The target was a metallo-beta-lactamase domain-containing protein from Archaea.

Target sequence: MIKIVFLGTSSMVPTKDRNHSALLLKYKKENILIDCGEGTQRQMRIIGEKPTKITRVLITHWHGDHVLGLPGLLQTLAASNYQNELTIYGPEGTKKRIEYMFKAFSFAGDISLEIVEIINDGKFFENDDFILEAYNLKHKIPCIGFRFVEKDKRRINKNLLKKYKILSLNCPRRSLYCNKSEC

Starting minibinder sequence: MVEFDLDLDDEELEEALDELEELFEKYGLNGVEIDVLRSDDGDRFIQIELDGPVDASVAGSDDEDYYYVNFSNIPNDDGEDVEIGVRLRKPR

The two are predicted to dock like this:
């Protein structure tokens, strides 16, 4: 089961009942936070989601309403003795922006971070359960569209690949079609 | 493509979400549940739960007007790939 929760649905100016941009994707043991606008961890606590359970952070772009909650989140994790390495994915320049963030503030505690800059389109993470893909978007600043692909053995049909030749094999909509007459 | 505006009141939003659930069922995305959640302080959240294998895509808006989430089914008996795009227009 995939659960997607829109934590923030406000633009640059938050309202009383709407917060900055953030989305939580839950799948099995993964809690994937996509963007981290101001107040994101508060919104997570309101719905009973613990910030310390976040497994990955994906940053679409570095406009303030998508990232201004990140320093507070990282401080919370560092102060909570977060034991895992947190991986943060983002567009080119993300590593330097996070370095500046740590230089701008005094943080209590330690957190282990891995920072991955997404340069090329396509798959950037895969395990036995799912794939993460990223696609650079046309924008005034670097911006990423992320894609979550659930893996299921039913999605790979060897007979379908034989039927349609290899020309469409690399299509991401992923030639998982099963023609009834051929299956 | 389904688009709904987050400026909708609760009744209008529930009606739009019911239409979205019907669209998911029509195109074979099974086990879809869509809820509007409110905290005790009145914060509004939208939650989507899906059973079965799906693709889900999330894109940041370059104009910050909306989030885009796209769902595709795994084709079964129909022989066509189906995508259902959901776009959440942010308040102005």
């Amino acid at each position: 089961m995939i659960k997607i929760v829109f934590l923030g649905t406000s633009s640059m100016v938050p309202t009383k009942d709407r917060n900055h941009s953030a989305l939580l994707l839950k799948y099995k043991k993964e809690n994937i936070l996509i963007d981290c606008g101001e107040g994101t961890q508060r919104q997570m606590r309101i719905i009973g989601e613990k910030p310390t359970k976040i497994t990955r952070v994906l940053i679409t772009h570095w406009h303030g309403d998508h990232v201004l909650g990140l320093p507070g989140l990282l401080q919370t994790l560092a102060a909570s003795n977060y034991q895992n390495e947190l991986t943060i994915y983002g567009p080119e320049g993300t590593k330097k922006r996070i370095e500046y963030m740590f230089k701008a503030f005094s943080f209590a505690g330690d957190i282990s971070l891995e920072i991955v800059e997404i340069i090329n389109d396509g798959k950037f993470f895969e395990n036995d359960d799912f794939i993460l893909e990223a696609y650079n978007l046309k924008h005034k600043i670097p911006c990423i569209g992320f894609r979550f692909v659930e893996k299921d053995k039913r999605r790979i049909n060897k007979n379908l690949l034989k039927k349609y030749k290899i020309l469409s094999l690399n299509c991401p909509r992923r030639s998982l079609y099963c023609n009834k007459s051929e299956c | 493509m389904v688009e709904f505006d987050l400026d909708l009141d609760d009744e209008e939003l529930e009606e739009a979400l019911d239409e979205l659930e019907e669209l998911f069922e029509k195109y074979g995305l099974n086990g879809v549940e869509i809820d509007v959640l409110r905290s005790d302080d009145g914060d509004r959240f939208i939650q989507i739960e899906l059973d079965g294998p799906v693709d889900a895509s999330v894109a940041g808006s370059d104009d910050e007007d909306y989030y885009y989430v796209n769902f595709s089914n795994i084709p079964n008996d129909d022989g066509e790939d189906v995508e259902i795009g959901v776009r959440l227009r942010k308040p102005r």

All structures and binding effects described here were predicted by computation and should not be taken as experimental results.

When introduced into the starting binder, L8→M and D41→Y were predicted to improve binding. In the binder's loops, M8 grazed target M12 where leucine had made no stable contact, and Y41, like the aspartate, only brushed target R42. The binder shifted, losing its V54 backbone hydrogen bond to target E150 and its D62 contact with target H139. These contacts did not explain the gain. The double mutant became the parent sequence.

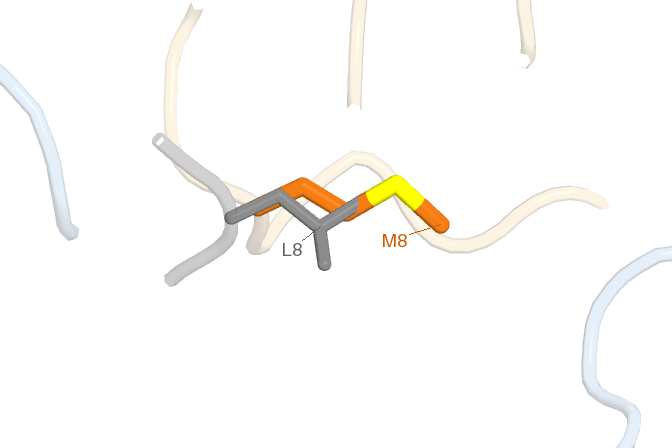
L8→M, with the old binder overlaid on the new pose and no target residue near enough to draw; close-ups show old side chains in gray, new ones in orange and target residues in blue. Throughout, dashed lines are the polar contacts of just the one model drawn; only those that persist from model to model count as bonds in the text.

Versus the parent sequence, E12→D with Y41→D was predicted to bind about equally well. Position 12, in the binder's first helix, made no lasting contact either way, and restoring D41 removed only a marginal contact with target R42. The tyrosine therefore seemed dispensable, although the parent sequence was kept.

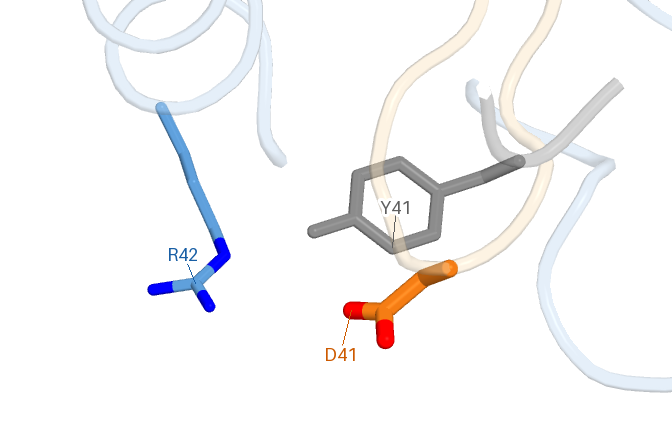
Y41→D, shown with target R42.

Computationally, the binder carrying F45→V and E49→D bound far less favorably than the parent sequence, and could not be placed reliably. Both sites lay on binder strand 3. F45 had nestled against target L7, Q43, I46 and I47, while E49 had contacted target M1 and formed a salt bridge with K3. Shorter side chains might have reached neither site, but their effects were not separated.

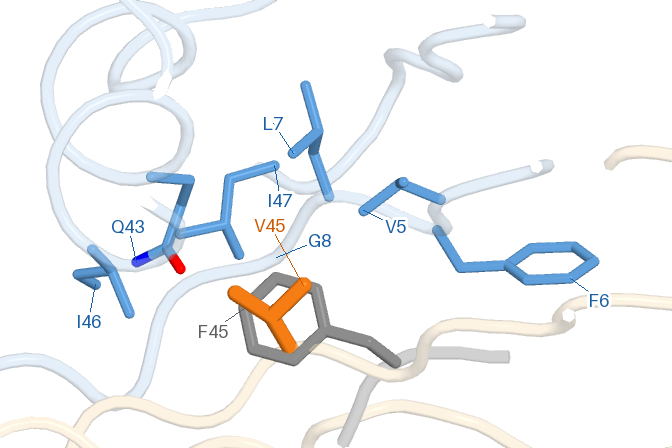
F45→V, shown with target V5, F6, L7, G8, Q43, I46 and I47.

The next step tested E80→M, which was predicted to hurt binding. Neither side chain at this binder loop position engaged the target. As the pose moved, binder V54 regained its backbone bond to target E150, while binder P53 and D55 lost contact with target R154 and V149, respectively. Any effect was presumably indirect.

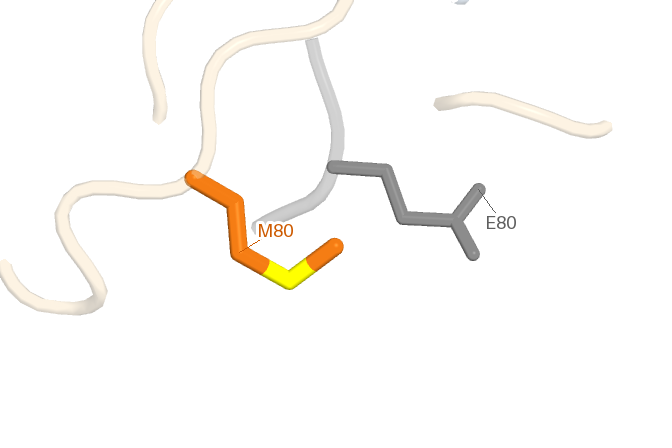
E80→M, with the old binder overlaid on the new pose.

Introducing E80→Y into the binder decreased its predicted affinity. Tyrosine also found no partner, and new contacts elsewhere, including a hydrogen bond from binder K90 to target H66, did not account for the decline. Both replacements removed a negative charge from a loop, where glutamate may simply have been better suited to solvent.

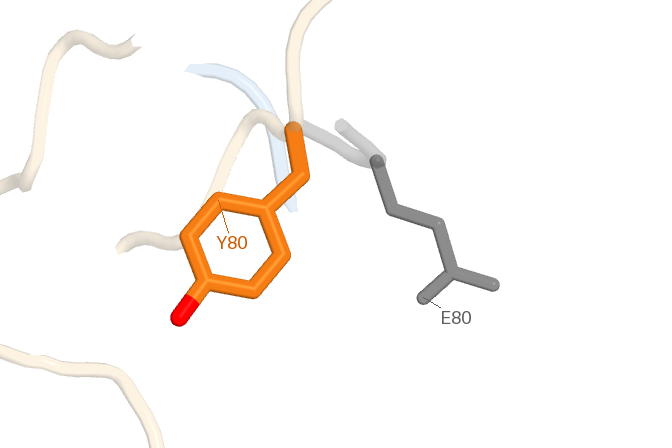
E80→Y, with the old binder overlaid on the new pose.

Relative to the parent sequence, P53→V was expected to bind worse. P53, in the loop between binder strands 3 and 4, had rested against target D152 and R154, whereas valine only skimmed target E150. Proline restricts the backbone and may have held this loop in a useful shape.

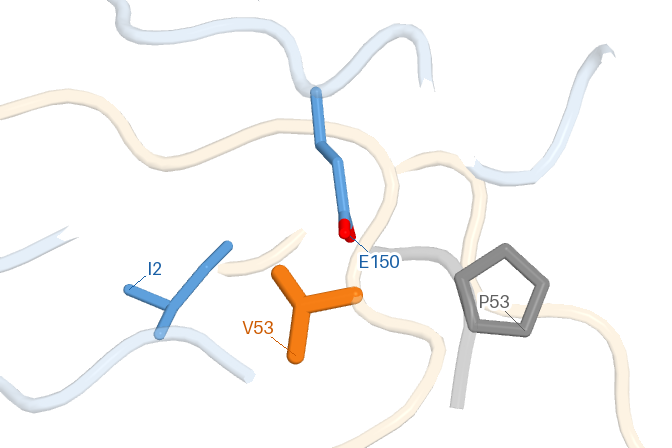
P53→V, with the old binder overlaid on the new pose and target I2 and E150 drawn.

When placed in the binder, P53→R was predicted to impair binding severely. No credible pose emerged, even though target E150 and D152 offered opposite charges nearby. Together with the valine result, this suggested that proline's compact, rigid ring mattered more than a possible salt bridge.

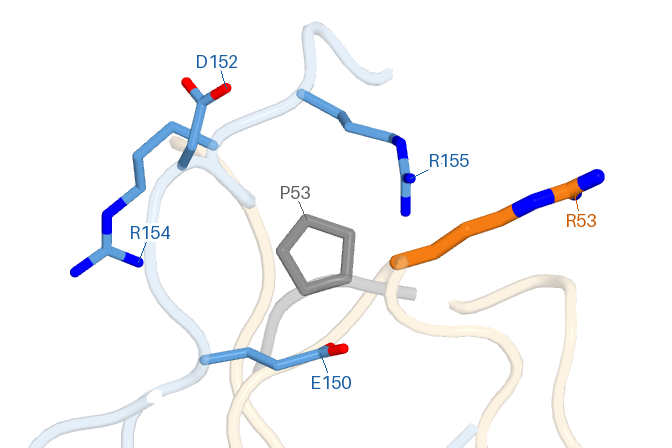
P53→R, shown with target E150, D152, R154 and R155.

Versus the parent sequence, G28→R with R44→K bound worse in the prediction. Binder loop position 28 remained out of contact. On strand 3, lysine kept the positive charge but lost the light contacts of R44 with target G8, S10 and S11, and binder P53 left target R154. Either mutation could have been responsible.

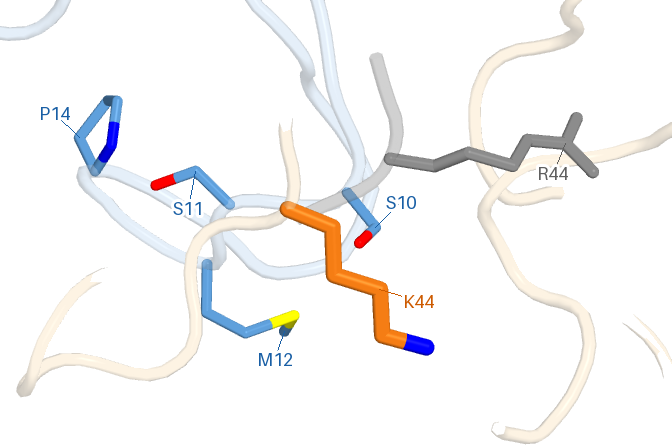
R44→K, shown with target S10, S11, M12 and P14.

Computationally, the binder carrying V2→G and D10→N compared unfavorably with the parent sequence. G2, on binder strand 1, lightly touched target L169 and N170 where valine had not, and helix position 10 stayed clear of the target. Contacts gained elsewhere left the result unexplained, although glycine generally destabilizes strands.

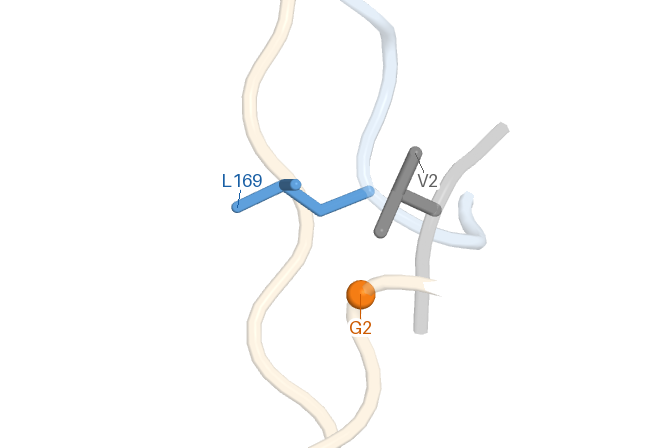
V2→G, with the old binder overlaid on the new pose and target L169 drawn.

The following step examined D77→W, which left predicted binding essentially unchanged. The binder's loop aspartate had only brushed target K158, and tryptophan made no persistent contact. With little lost and no surface found for the large ring, the parent sequence was retained.

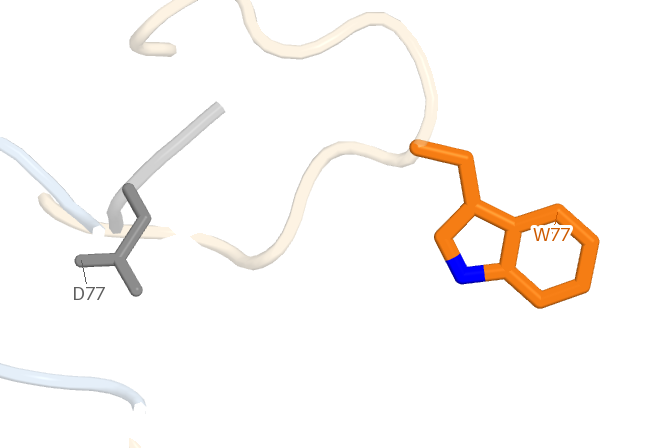
D77→W, with the old binder overlaid on the new pose.

Introducing F45→L and P91→K sharply decreased predicted affinity and left no dependable pose. Leucine is hydrophobic but lacks the broad ring that had covered target L7, Q43, I46 and I47. On binder strand 6, P91 had lain against target T15 and K16, where a lysine might have met repulsion. Both F45 replacements had thus fared very poorly, though each came with a second mutation.

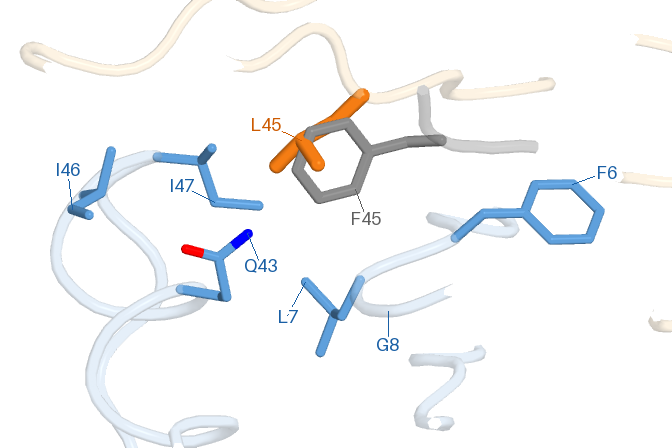
F45→L, shown with target F6, L7, G8, Q43, I46 and I47.

Relative to the parent sequence, K90→F was predicted to bind better. The lysine on binder strand 6 had no stable partner in the parent, whereas phenylalanine settled against target F6 and T9, plausibly burying more nonpolar surface. In the shifted pose, binder R44 gained backbone bonding to target D17, while binder L88 left target F6 and binder E49 lost its salt bridge to target K3. This variant became the parent sequence.

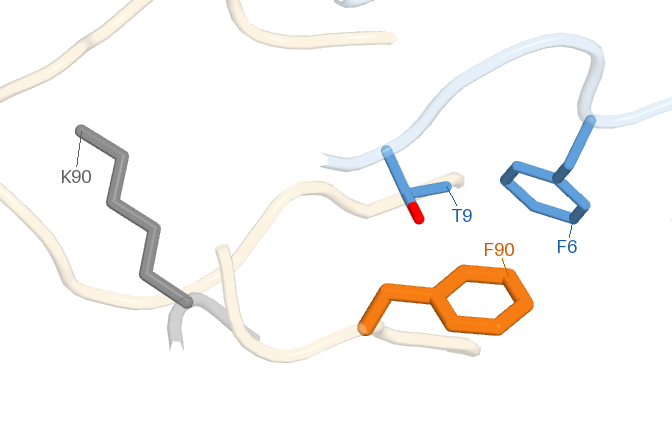
K90→F, with the old binder overlaid on the new pose and target F6 and T9 drawn.

When introduced together, V58→A and V69→A were predicted to impair binding. On binder strand 4, A58 kept the backbone pairing with target F146 but no longer reached I34. On strand 5, A69 still touched target F6 but lost L23. The smaller side chains probably left this hydrophobic patch underfilled.

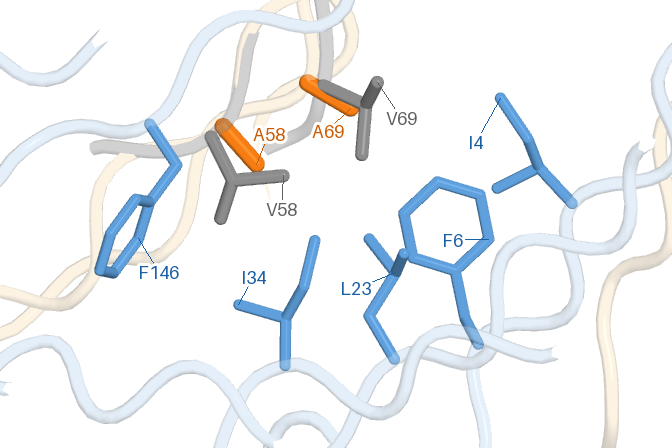
V58→A and V69→A, shown with target I4, F6, L23, I34 and F146.

Versus the parent sequence, D55→T with G60→P was predicted to bind far better. Both lay on binder strand 4. T55 stayed against target R147 but gave up the aspartate's salt bridges to R147 and R155 and its contact with V149. P60 traded glycine's backbone pairing with target I144 for packing against target T60, H61, L137 and C143. Binder Y67 also gained hydrogen bonds to target D35 and H66. The new packing plausibly outweighed the lost polar contacts, although neither mutation was tested alone. Both were carried into the parent sequence.

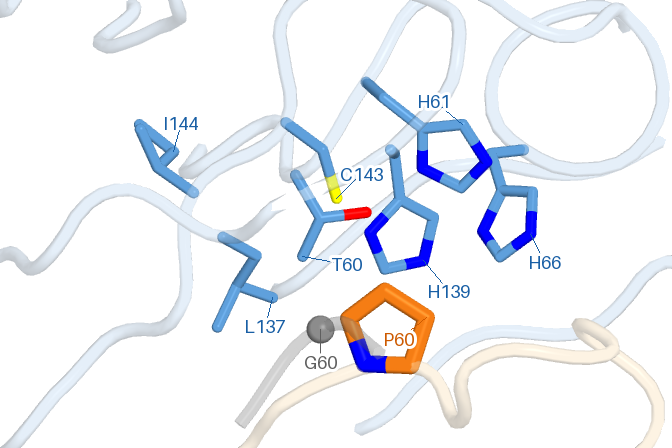
G60→P, shown with target T60, H61, H66, L137, H139, C143 and I144.

Computationally, the binder carrying S39→T and R44→N bound less favorably than the parent sequence. Position 39, on binder strand 2, brushed target I46 before and after. R44 had paired through its backbone with target G8 and T9, whereas N44 only grazed G8. Asparagine, a poor strand former, may have loosened that pairing.

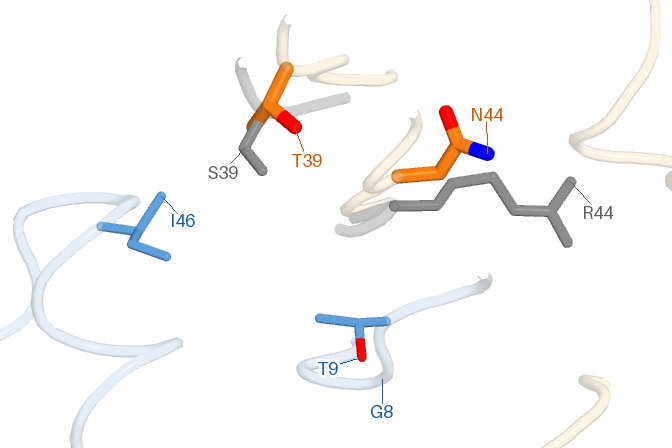
R44→N and S39→T, shown with target G8, T9 and I46.

A further step combined L50→I and S57→T, which hurt predicted binding. On binder strand 3, I50 kept the backbone bond to target I2 but lost leucine's packing against it. On strand 4, T57 hydrogen bonded to target R147 where serine had packed. Binder R92 also lost its links to target N19 and D65, so the cost may have arisen partly at a distance.

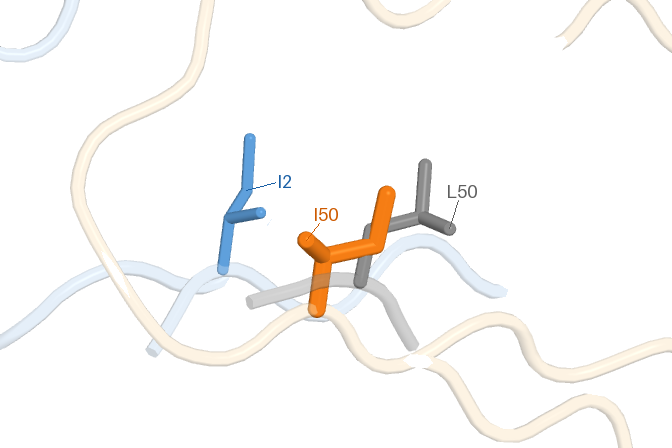
L50→I, shown with target I2.

Introducing R92→N decreased the binder's predicted affinity. The C-terminal arginine had formed backbone hydrogen bonds with target N19, a salt bridge with target D65, and a hydrogen bond and packing with target H66. Asparagine kept none of these, probably because it lacked the reach and charge to anchor this end.

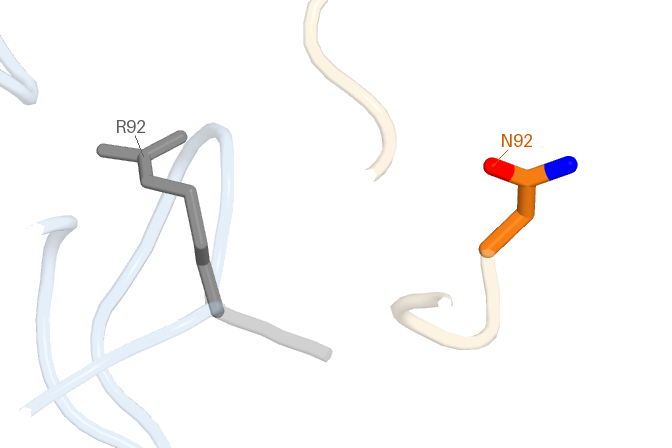
R92→N, with the old binder overlaid on the new pose.

Relative to the parent sequence, Y27→F with Y66→E was expected to bind far worse. Neither binder position, in helix 1 and strand 5 respectively, held a stable target contact before or after. However, the shifted pose brought binder D65 near the like-charged target D65, and binder R92 lost its salt bridge to that residue and a hydrogen bond to target N19. Repulsion may have contributed, but the responsible mutation was not identified.

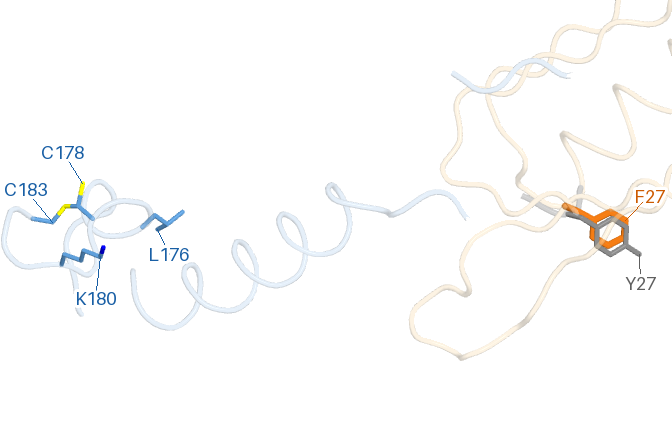
Y27→F, shown with target L176, C178, K180 and C183.

The best design carried L8→M, D41→Y, D55→T, G60→P and K90→F. It was predicted, with a confidently modelled interface, to bind far better than the starting binder.

Final sequence: MVEFDLDMDDEELEEALDELEELFEKYGLNGVEIDVLRSDYGDRFIQIELDGPVTASVAPSDDEDYYYVNFSNIPNDDGEDVEIGVRLRFPR

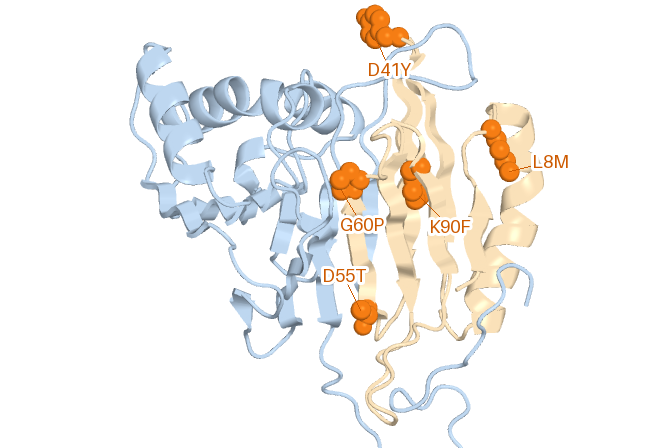
The final complex, with the target in pale blue, the binder in pale orange and side chains differing from the start as orange spheres.

Overall, the predictions favored a binder that paired backbone to backbone with two target strands: binder I46, I48 and L50 with target F6, I4 and I2, and binder V54, A56 and V58 with target E150, F148 and F146. Nonpolar side chains complemented this pairing. Favored choices were F45 over target L7, I46 and I47, F90 against target F6, valines at binder positions 58 and 69 over target L23, I34 and F6, and P60, tested only alongside T55, against target H61, L137 and C143. Binder P53 suited the loop beside target D152. Among polar contacts, the models supported a long, positive side chain at binder position 92 for target D65 and H66, with binder Y67 bonding to target D35 and H66 and binder R44 pairing with target G8 and T9.

The predictions disfavored replacing binder P53 or R92, making position 80 hydrophobic, and variants that shrank F45 or the two valines or brought negative charge near target D65. Salt bridges to target K3 and R147 appeared expendable, since both were lost in steps that improved predicted binding.